Researcher: How does the starting minibinder sit on its target, a Rieske domain-containing protein from Paenibacillaceae?

Target: METGRFITVGNENDFLSQLGRVVQLGDREIAVFRTSDHQWFALDNQSPHPKGGPLSEAIVSGHYIYDPLYDWKIELSTGLVQAPDQGQVRVYPIRAVDGRVEVGV

Starting binder: MKISVEEALSILFDLFDYLWKKIRKLIKNKKELFNLWREIRKIVEENKDGEEIYIKISEKFIKFLQ

Folding the sequences together gives this model.
Amino acid sequence: METGRFITVGNENDFLSQLGRVVQLGDREIAVFRTSDHQWFALDNQSPHPKGGPLSEAIVSGHYIYDPLYDWKIELSTGLVQAPDQGQVRVYPIRAVDGRVEVGV
Amino acid sequence: MKISVEEALSILFDLFDYLWKKIRKLIKNKKELFNLWREIRKIVEENKDGEEIYIKISEKFIKFLQ
């Protein structure tokens, strides 16, 4: 059983497939994604690119997102920016439980 | 028989993903694809009816493909 380290951030139906959505977790903005194959991912909303846009607005393709202003490709499972660029964004555990979406901190 | 939001988005996002994968490497197309995506997000945020979403987003695809 998980310890009490997960926080409810919404209901499953608040999150449309392929459309990132910002949730507020304390003073942090977290981008939550649900992919077309029904997997959940949570990352910091701030792009690893210094001039990049919010990751909640990124294009989702497979298990990657693309920064909306500079097209950095980011792997959802790891937060790693893909070659030839470099960088990483923090990823968070996430799960859907009894119709709730919960993010681990 | 109205189309749901989820059904409309499933169809439209498959088409967008196809365009993204096929044409994104051209610099002009990349910027225009991000602009199209931003317009799609706005339409989804502003509308609650799947048929309206389908029609409005389809019009954007048609204009993009001209």
């Amino acid at each position: 059983m998980e310890t009490g380290r997960f926080i409810t951030v919404g209901n499953e139906n608040d999150f449309l497939s392929q459309l990132g959505r910002v949730v507020q977790l304390g003073d942090r903005e977290i981008a939550v994604f649900r992919t077309s194959d029904h997997q959940w991912f949570a990352l910091d909303n701030q792009s690893p690119h210094p001039k990049g846009g919010p990751l909640s607005e990124a294009i989702v393709s497979g298990h990657y997102i693309y920064d909306p202003l500079y097209d950095w490709k980011i792997e959802l499972s790891t937060g790693l920016v893909q070659a030839p660029d470099q960088g990483q964004v923090r990823v968070y555990p996430i799960r859907a439980v009894d119709g709730r979406v919960e993010v681990g901190v | 028989m109205k189309i749901s939001v989820e059904e409309a988005l499933s169809i439209l996002f498959d088409l967008f993903d196809y365009l993204w994968k096929k044409i994104r490497k051209l610099i002009k197309n990349k910027k225009e694809l991000f602009n199209l995506w931003r317009e799609i997000r706005k339409i989804v945020e502003e509308n609650k009816d799947g048929e309206e979403i389908y029609i409005k987003i389809s019009e954007k695809f048609i204009k993009f493909l001209q």

Modeller: The structures and binding outcomes here are all computer predictions, not measurements. Two binder helices lie against the target's strands and loops. Binder F16, W20, F34 and W37 surround target I59, with W20 and F34 also reaching target Y66. Binder L9 rests on target L16, while F13 and V44 meet target L19. Binder D17 hydrogen-bonds to target S61, R41 bonds to the target's backbone, and R24 and K30 form salt bridges with target D71.

Researcher: With that as the reference, is D14N, F34Y and I40M a gain, a loss or neutral?

Modeller: A predicted gain. Y34 keeps most of phenylalanine's packing, including target I59 and P68, and adds hydrogen bonds to the backbone of target Y66 and D67. Positions 14 and 40 have no lasting contact before or after, so the new hydroxyl is the likeliest cause, though it isn't isolated. This design becomes the reference.

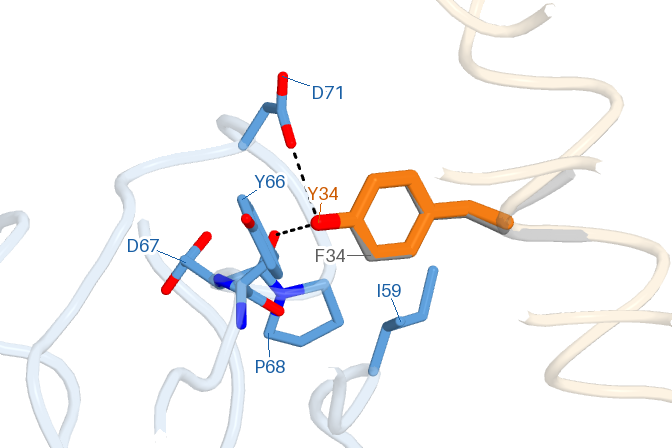
F34Y beside target I59, Y66, D67, P68 and D71, with the old side chain gray, the new orange and target residues blue. The close-ups each come from a single predicted structure, whose polar contacts are dashed; the discussion ignores those that don't recur across predictions.

Researcher: How would binding shift with K21V and V44Q?

Modeller: It would likely weaken. Position 21 only grazes target S61 either way. Q44 still meets target L19, but a polar amide may suit leucine less than valine does. Binder Y34 also loses its hold on target Y66. The reference stays.

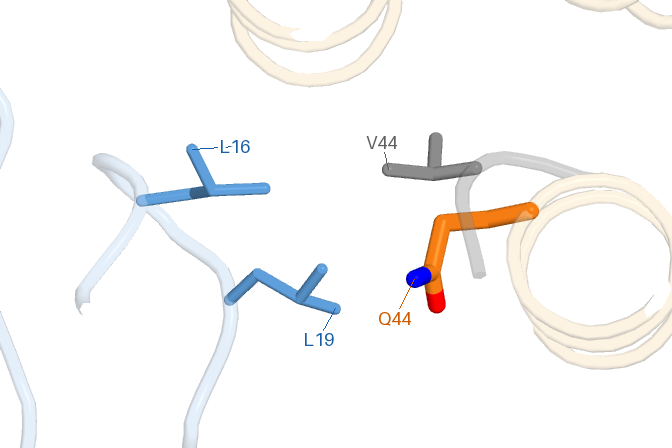
V44Q near target L16 and L19.

Researcher: Does binding rise after L9F, K21H, Y34F and R41A?

Modeller: No, it is predicted to fall sharply. F34 gives up tyrosine's backbone bonds, and A41 cannot replace arginine's bonds to target G20 and S56. Position 9 shifts from target L16 to Q18 and L19. H21 gains a hydrogen bond to target S61, apparently too little to compensate.

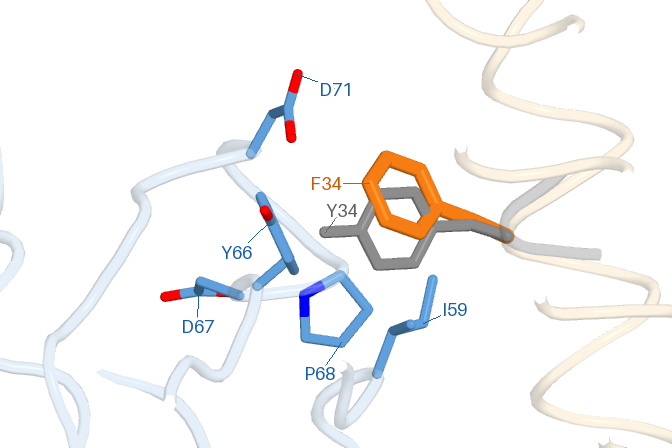
Y34F beside target I59, Y66, D67, P68 and D71.

Researcher: Are D17L, W20S, R24Y and W37L harmful or helpful?

Modeller: Very harmful, the prediction says. No reliable bound arrangement emerges, so the new contacts are unknown. The design removes both tryptophans covering target I59, along with the polar links to target S61 and D71, and any of these could matter.

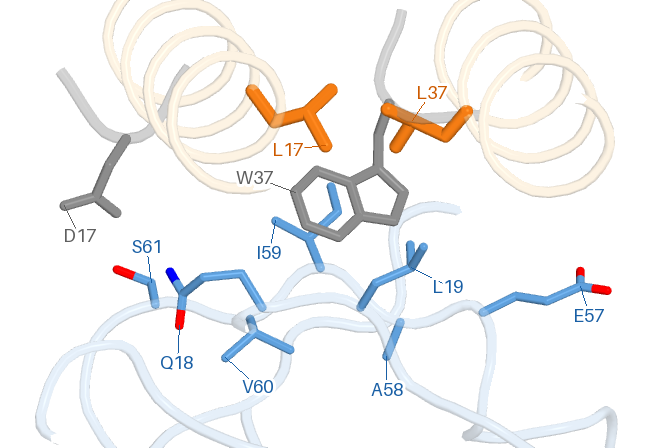
W37L and D17L near target Q18, L19 and E57 through S61.

Researcher: Are F13I and F16I bad news for binding?

Modeller: Yes, predicted binding suffers badly, and the binder again has no trustworthy placement. The rings lay against target Q18, L19 and I59. Isoleucine is also hydrophobic, but shorter and branched near the backbone, so shape and reach probably matter at one or both positions.

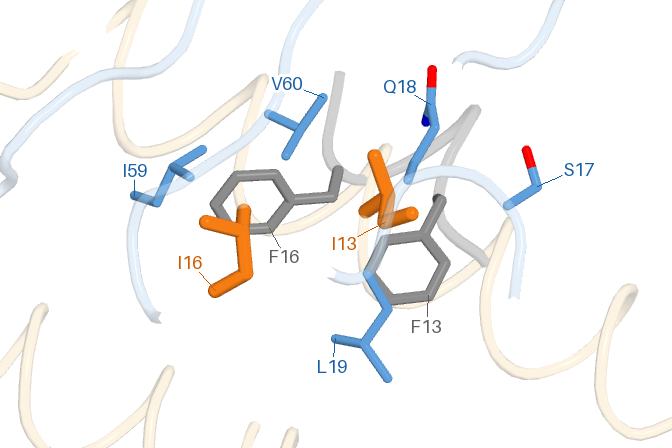
F13I and F16I near target S17, Q18, L19, I59 and V60.

Researcher: Do F16W, D17W, K21T and R41L cost us anything?

Modeller: Yes, a great deal of predicted binding, with no dependable fit to inspect. Tryptophans at 16 and 17 may crowd target I59 and S61, and leucine cannot make R41's side-chain bonds to the target backbone.

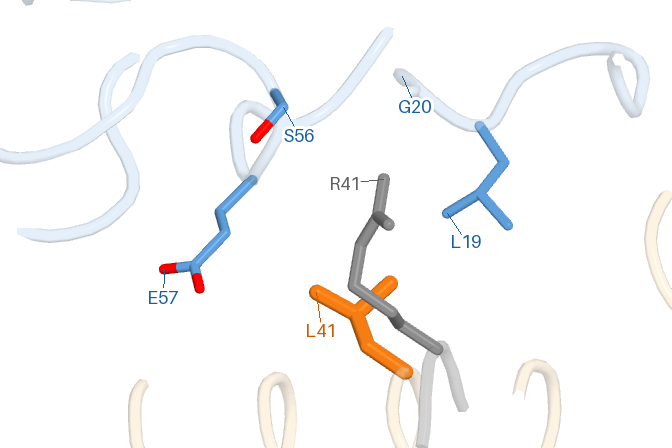
R41L near target L19, G20, S56 and E57.

Researcher: Gain, loss or neutral for L9V and W37H?

Modeller: A computed gain. V9 still rests on target L16, now joined by binder V5. H37 keeps target I59 but gives up tryptophan's contacts with target L19, E57 and A58, and binder R24 loses its salt bridge. Smaller side chains may let the helices settle better, but the contacts don't clearly explain it. Both substitutions enter the reference.

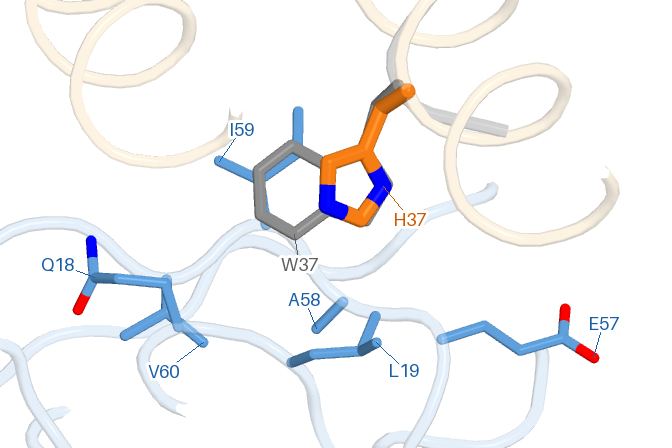
W37H near target Q18, L19 and E57 through V60.

Researcher: What happens to binding with D17N, R24I, H37F and R41K?

Modeller: It would probably weaken greatly. N17 keeps the bond to target S61 and adds others, while F37 adds target A58 to I59. I24 leaves the like-charged target K73. K41 keeps arginine's backbone bonds but loses target E57. So large a drop is hard to read from these contacts.

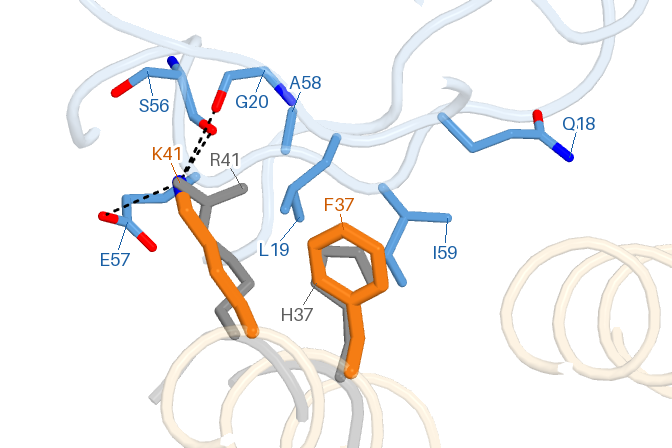
R41K and H37F near target Q18 through G20 and S56 through I59.

Researcher: Do E6P, S10E, N35K and E45K raise binding?

Modeller: Yes, it rises in the prediction. P6 keeps the contact with target L16, offering a nonpolar ring in place of an acid. E10 reaches target S17, which serine did not, and binder D17 gains a bond to target Q18. Positions 35 and 45 remain off the interface. Better coverage of this target loop may be responsible. All four carry forward.

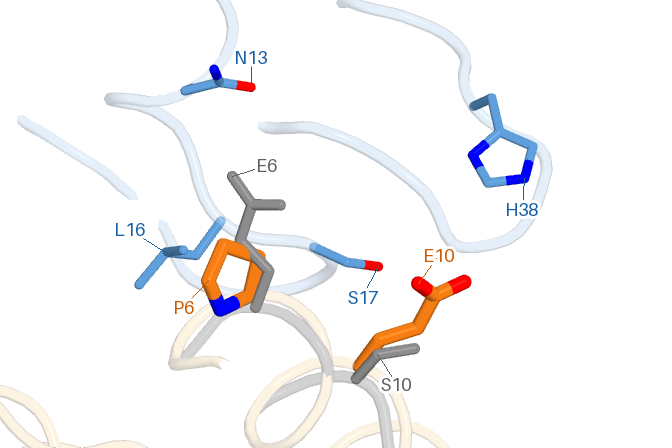
E6P and S10E near target N13, L16, S17 and H38.

Researcher: Do E10A, R24E, Y34V and R41Q help or harm?

Modeller: They are expected to do severe harm. Tyrosine spanned target I59, Y66, D67 and P68 and hydrogen-bonded to target D71, whereas V34 reaches only P68. A10 nearly loses target S17, E24 leaves target Y66 and K73, and Q41 keeps arginine's contacts. The missing ring is the main suspect.

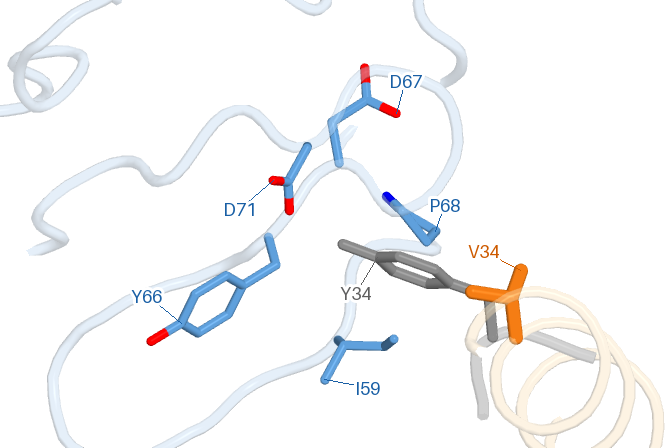
Y34V beside target I59, Y66, D67, P68 and D71.

Researcher: Is there trouble in F16H and D17S?

Modeller: Yes, modelled binding drops steeply. H16 still touches target I59, but is smaller and more polar than phenylalanine. S17 on the binder keeps the bond to target S61 and loses the one to target Q18. Either could be responsible, and new salt bridges from binder R24 and R41 don't rescue the design.

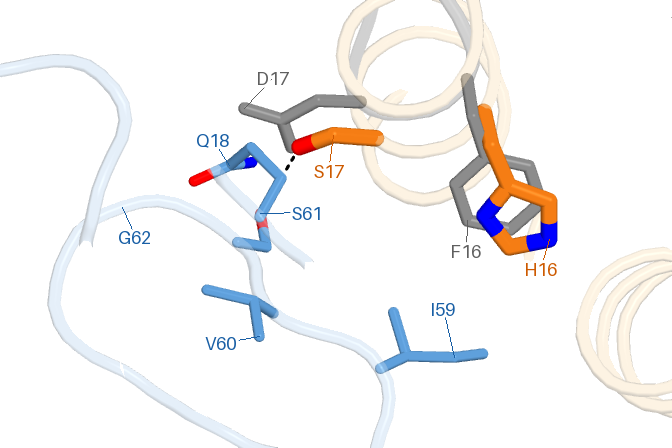
D17S and F16H near target Q18 and I59 through G62.

Researcher: Is there a cost to I3L and L26V?

Modeller: No, predicted binding roughly holds. Both are conservative changes in binder loops, with no persistent target contact before or after. The reference is unchanged.

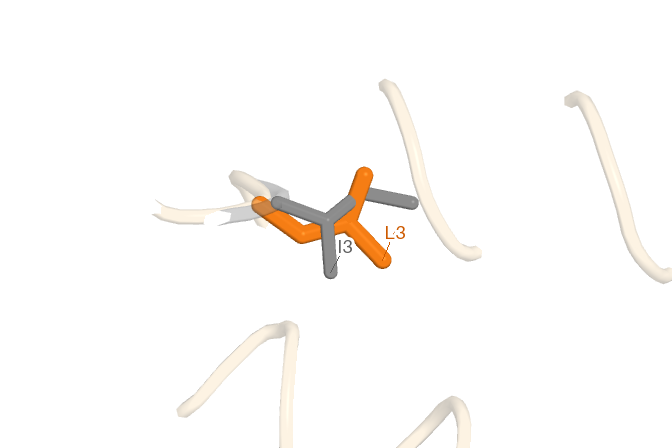
I3L, with no target residue close enough to draw.

Researcher: How would you label P6F, W20M, H37I and R41N?

Modeller: A large predicted loss. M20 no longer holds target I59 and Y66, suggesting that a flexible chain cannot replace tryptophan's broad face. N41 keeps only packing against target E57, losing the backbone bond and target L19. I37 retains target I59, and F6 extends from target L16 to R34 and H38, without making up the difference.

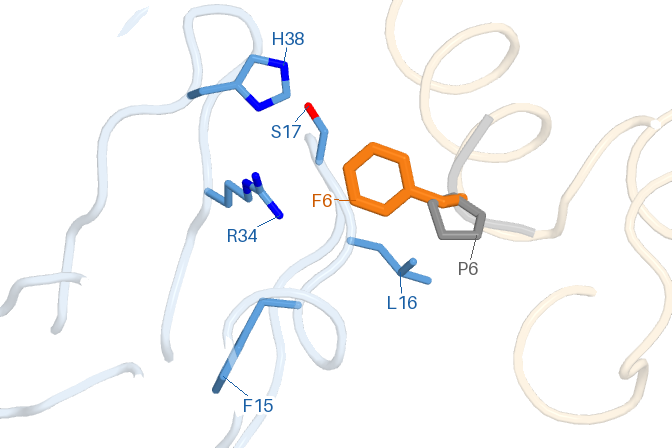
P6F near target F15, L16, S17, R34 and H38.

Researcher: Which way would E10Q, R24A and V44A move binding?

Modeller: It would probably hardly shift. Q10 meets target S17 as glutamate did, so that charge seems optional. A24 gives up target Y66 but also escapes positive target K73, effects that may cancel. A44 only brushes target L19, suggesting that valine's contact is modest. We keep the reference.

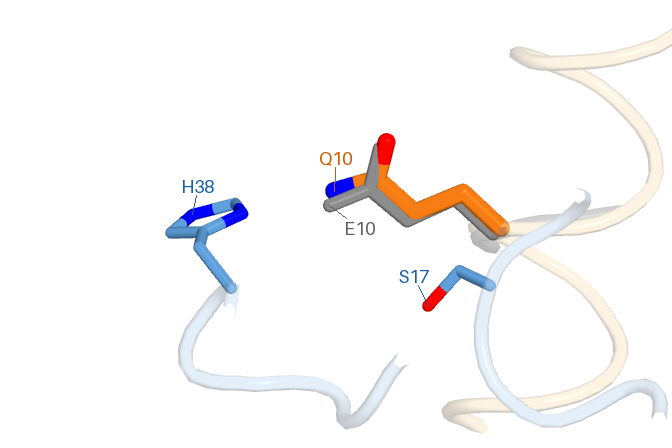
E10Q near target S17 and H38.

Researcher: Does binding go up with V9F, D17E and K30E?

Modeller: No, the computed binding falls a long way. E30 turns a salt bridge with target D71 into a like-charge encounter. The longer E17 trades hydrogen bonds to target Q18 and S61 for target S36 and the G62 backbone. F9 spreads from target L16 through L19 while binder V5, E10 and F13 lose contacts there, which suggests crowding.

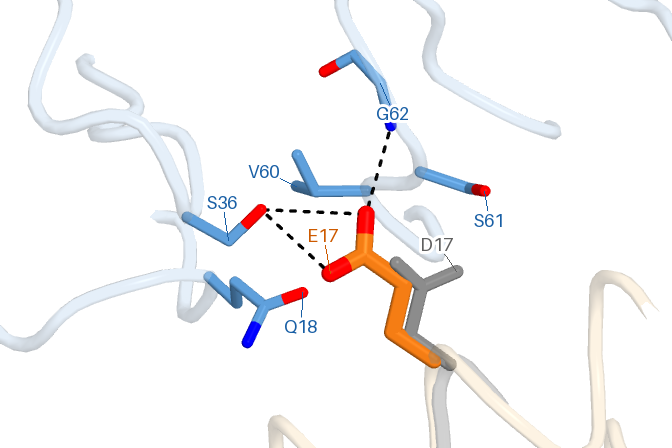
D17E near target Q18, S36, V60, S61 and G62.

Researcher: Are K21E, I23L and I27P harmful or helpful?

Modeller: Helpful, by the prediction. Lysine only skimmed target S61, whereas E21 hydrogen-bonds to it, a carboxylate being a good acceptor for a hydroxyl. Binder N14 also gains a backbone hydrogen bond with target Q18. Positions 23 and 27 stay clear of the target, though they could affect the binder's shape. This becomes the reference.

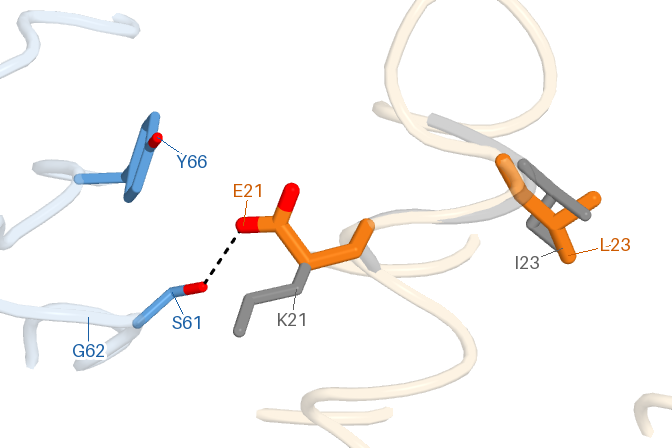
K21E and I23L near target S61, G62 and Y66.

Researcher: Are N14S, W20A and V44M bad news?

Modeller: Yes, expected binding suffers heavily. A20 is too short to cover target I59 and Y66, which is probably the main damage. S14 loses the bond with target Q18, as does binder D17, while M44 keeps valine's contact with target L19.

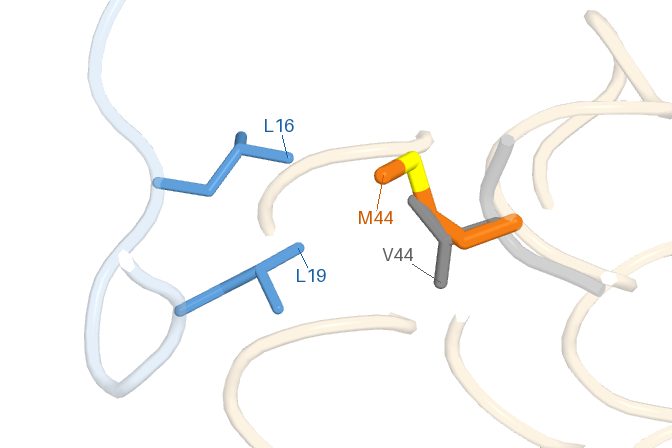
V44M near target L16 and L19.

Researcher: Do we give anything up with F16L, K30R and H37R?

Modeller: Yes, much of the predicted binding. Both L16 and R37 on the binder lose target I59, with R37 bonding instead to the backbone of target S56 and E57. R30 lies against target P68 and D71 but lacks lysine's salt bridge. New polar bonds seem a poor trade for covering that isoleucine.

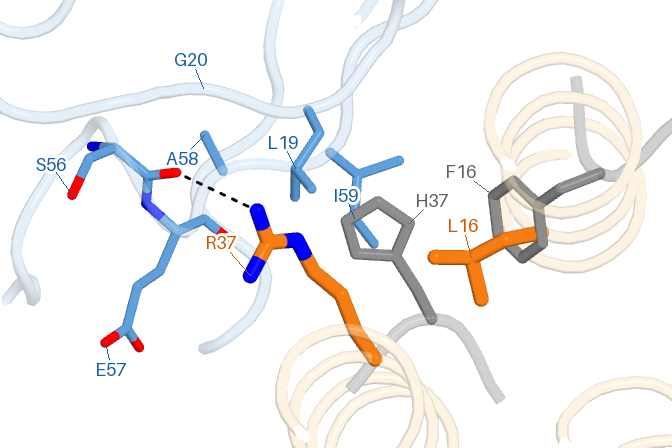
H37R and F16L near target L19, G20 and S56 through I59.

Researcher: Is P6V, E21L, Y34Q and H37W a gain, a loss or neutral?

Modeller: A predicted loss. Q34 only grazes target I59 and D71, where tyrosine packed broadly. L21 cannot hydrogen-bond to target S61, and V6 slips from target L16. W37 regains target A58 and the E57 backbone, apparently without offsetting the rest.

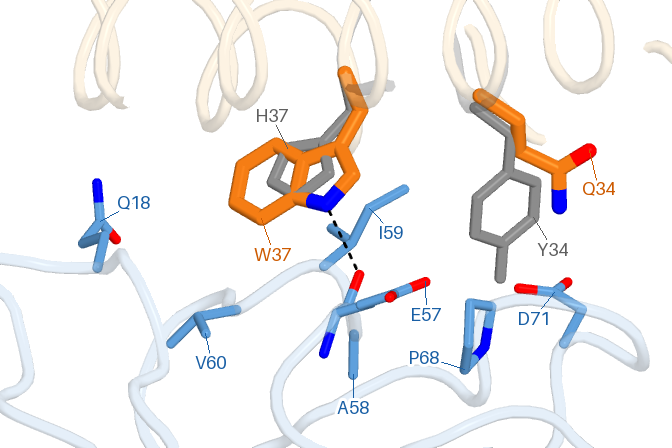
Y34Q and H37W near target Q18, E57 through V60, P68 and D71.

Researcher: Which design is best overall?

Modeller: The reference completed by K21E, I23L and I27P, which also carries D14N, F34Y, I40M, L9V, W37H, E6P, S10E, N35K and E45K. Its predicted binding is far better than the start's, and its modelled interface is confident.

Final binder: MKISVPEAVEILFNLFDYLWEKLRKLPKNKKELYKLHREMRKIVKENKDGEEIYIKISEKFIKFLQ

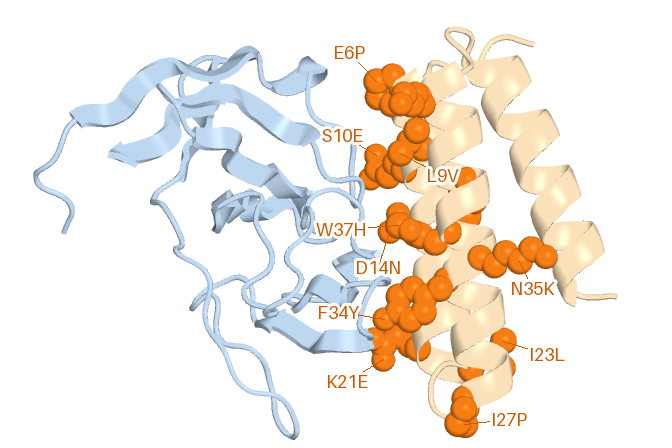
The whole final complex, target pale blue and binder pale orange, with side chains that differ from the start as orange spheres.

Researcher: What does this target want from a binder?

Modeller: Substitutions came in groups, so individual preferences are inferences. The predictions favor aromatic cover around target I59 and Y66, from binder F16, W20 and Y34, whose hydroxyl can also hydrogen-bond. Histidine suffices at 37. The target loop from L16 to L19 suits compact nonpolar residues at binder 6 and 9, phenylalanine at 13, and glutamate or glutamine at 10.

Around that core, they favor binder D17 bridging target Q18 and S61, E21 bonding to S61, K30 pairing with target D71, and R41 engaging target E57 through both charge and backbone. Binder 24 and 44 appear to tolerate alanine.

They argue against shrinking the rings at 13, 16, 20 or 34, placing phenylalanine at 9, or facing target D71 with an acid at 30. Every design that replaces F16, D17, W20 or R41 is predicted to bind far worse, even when it gains contacts elsewhere.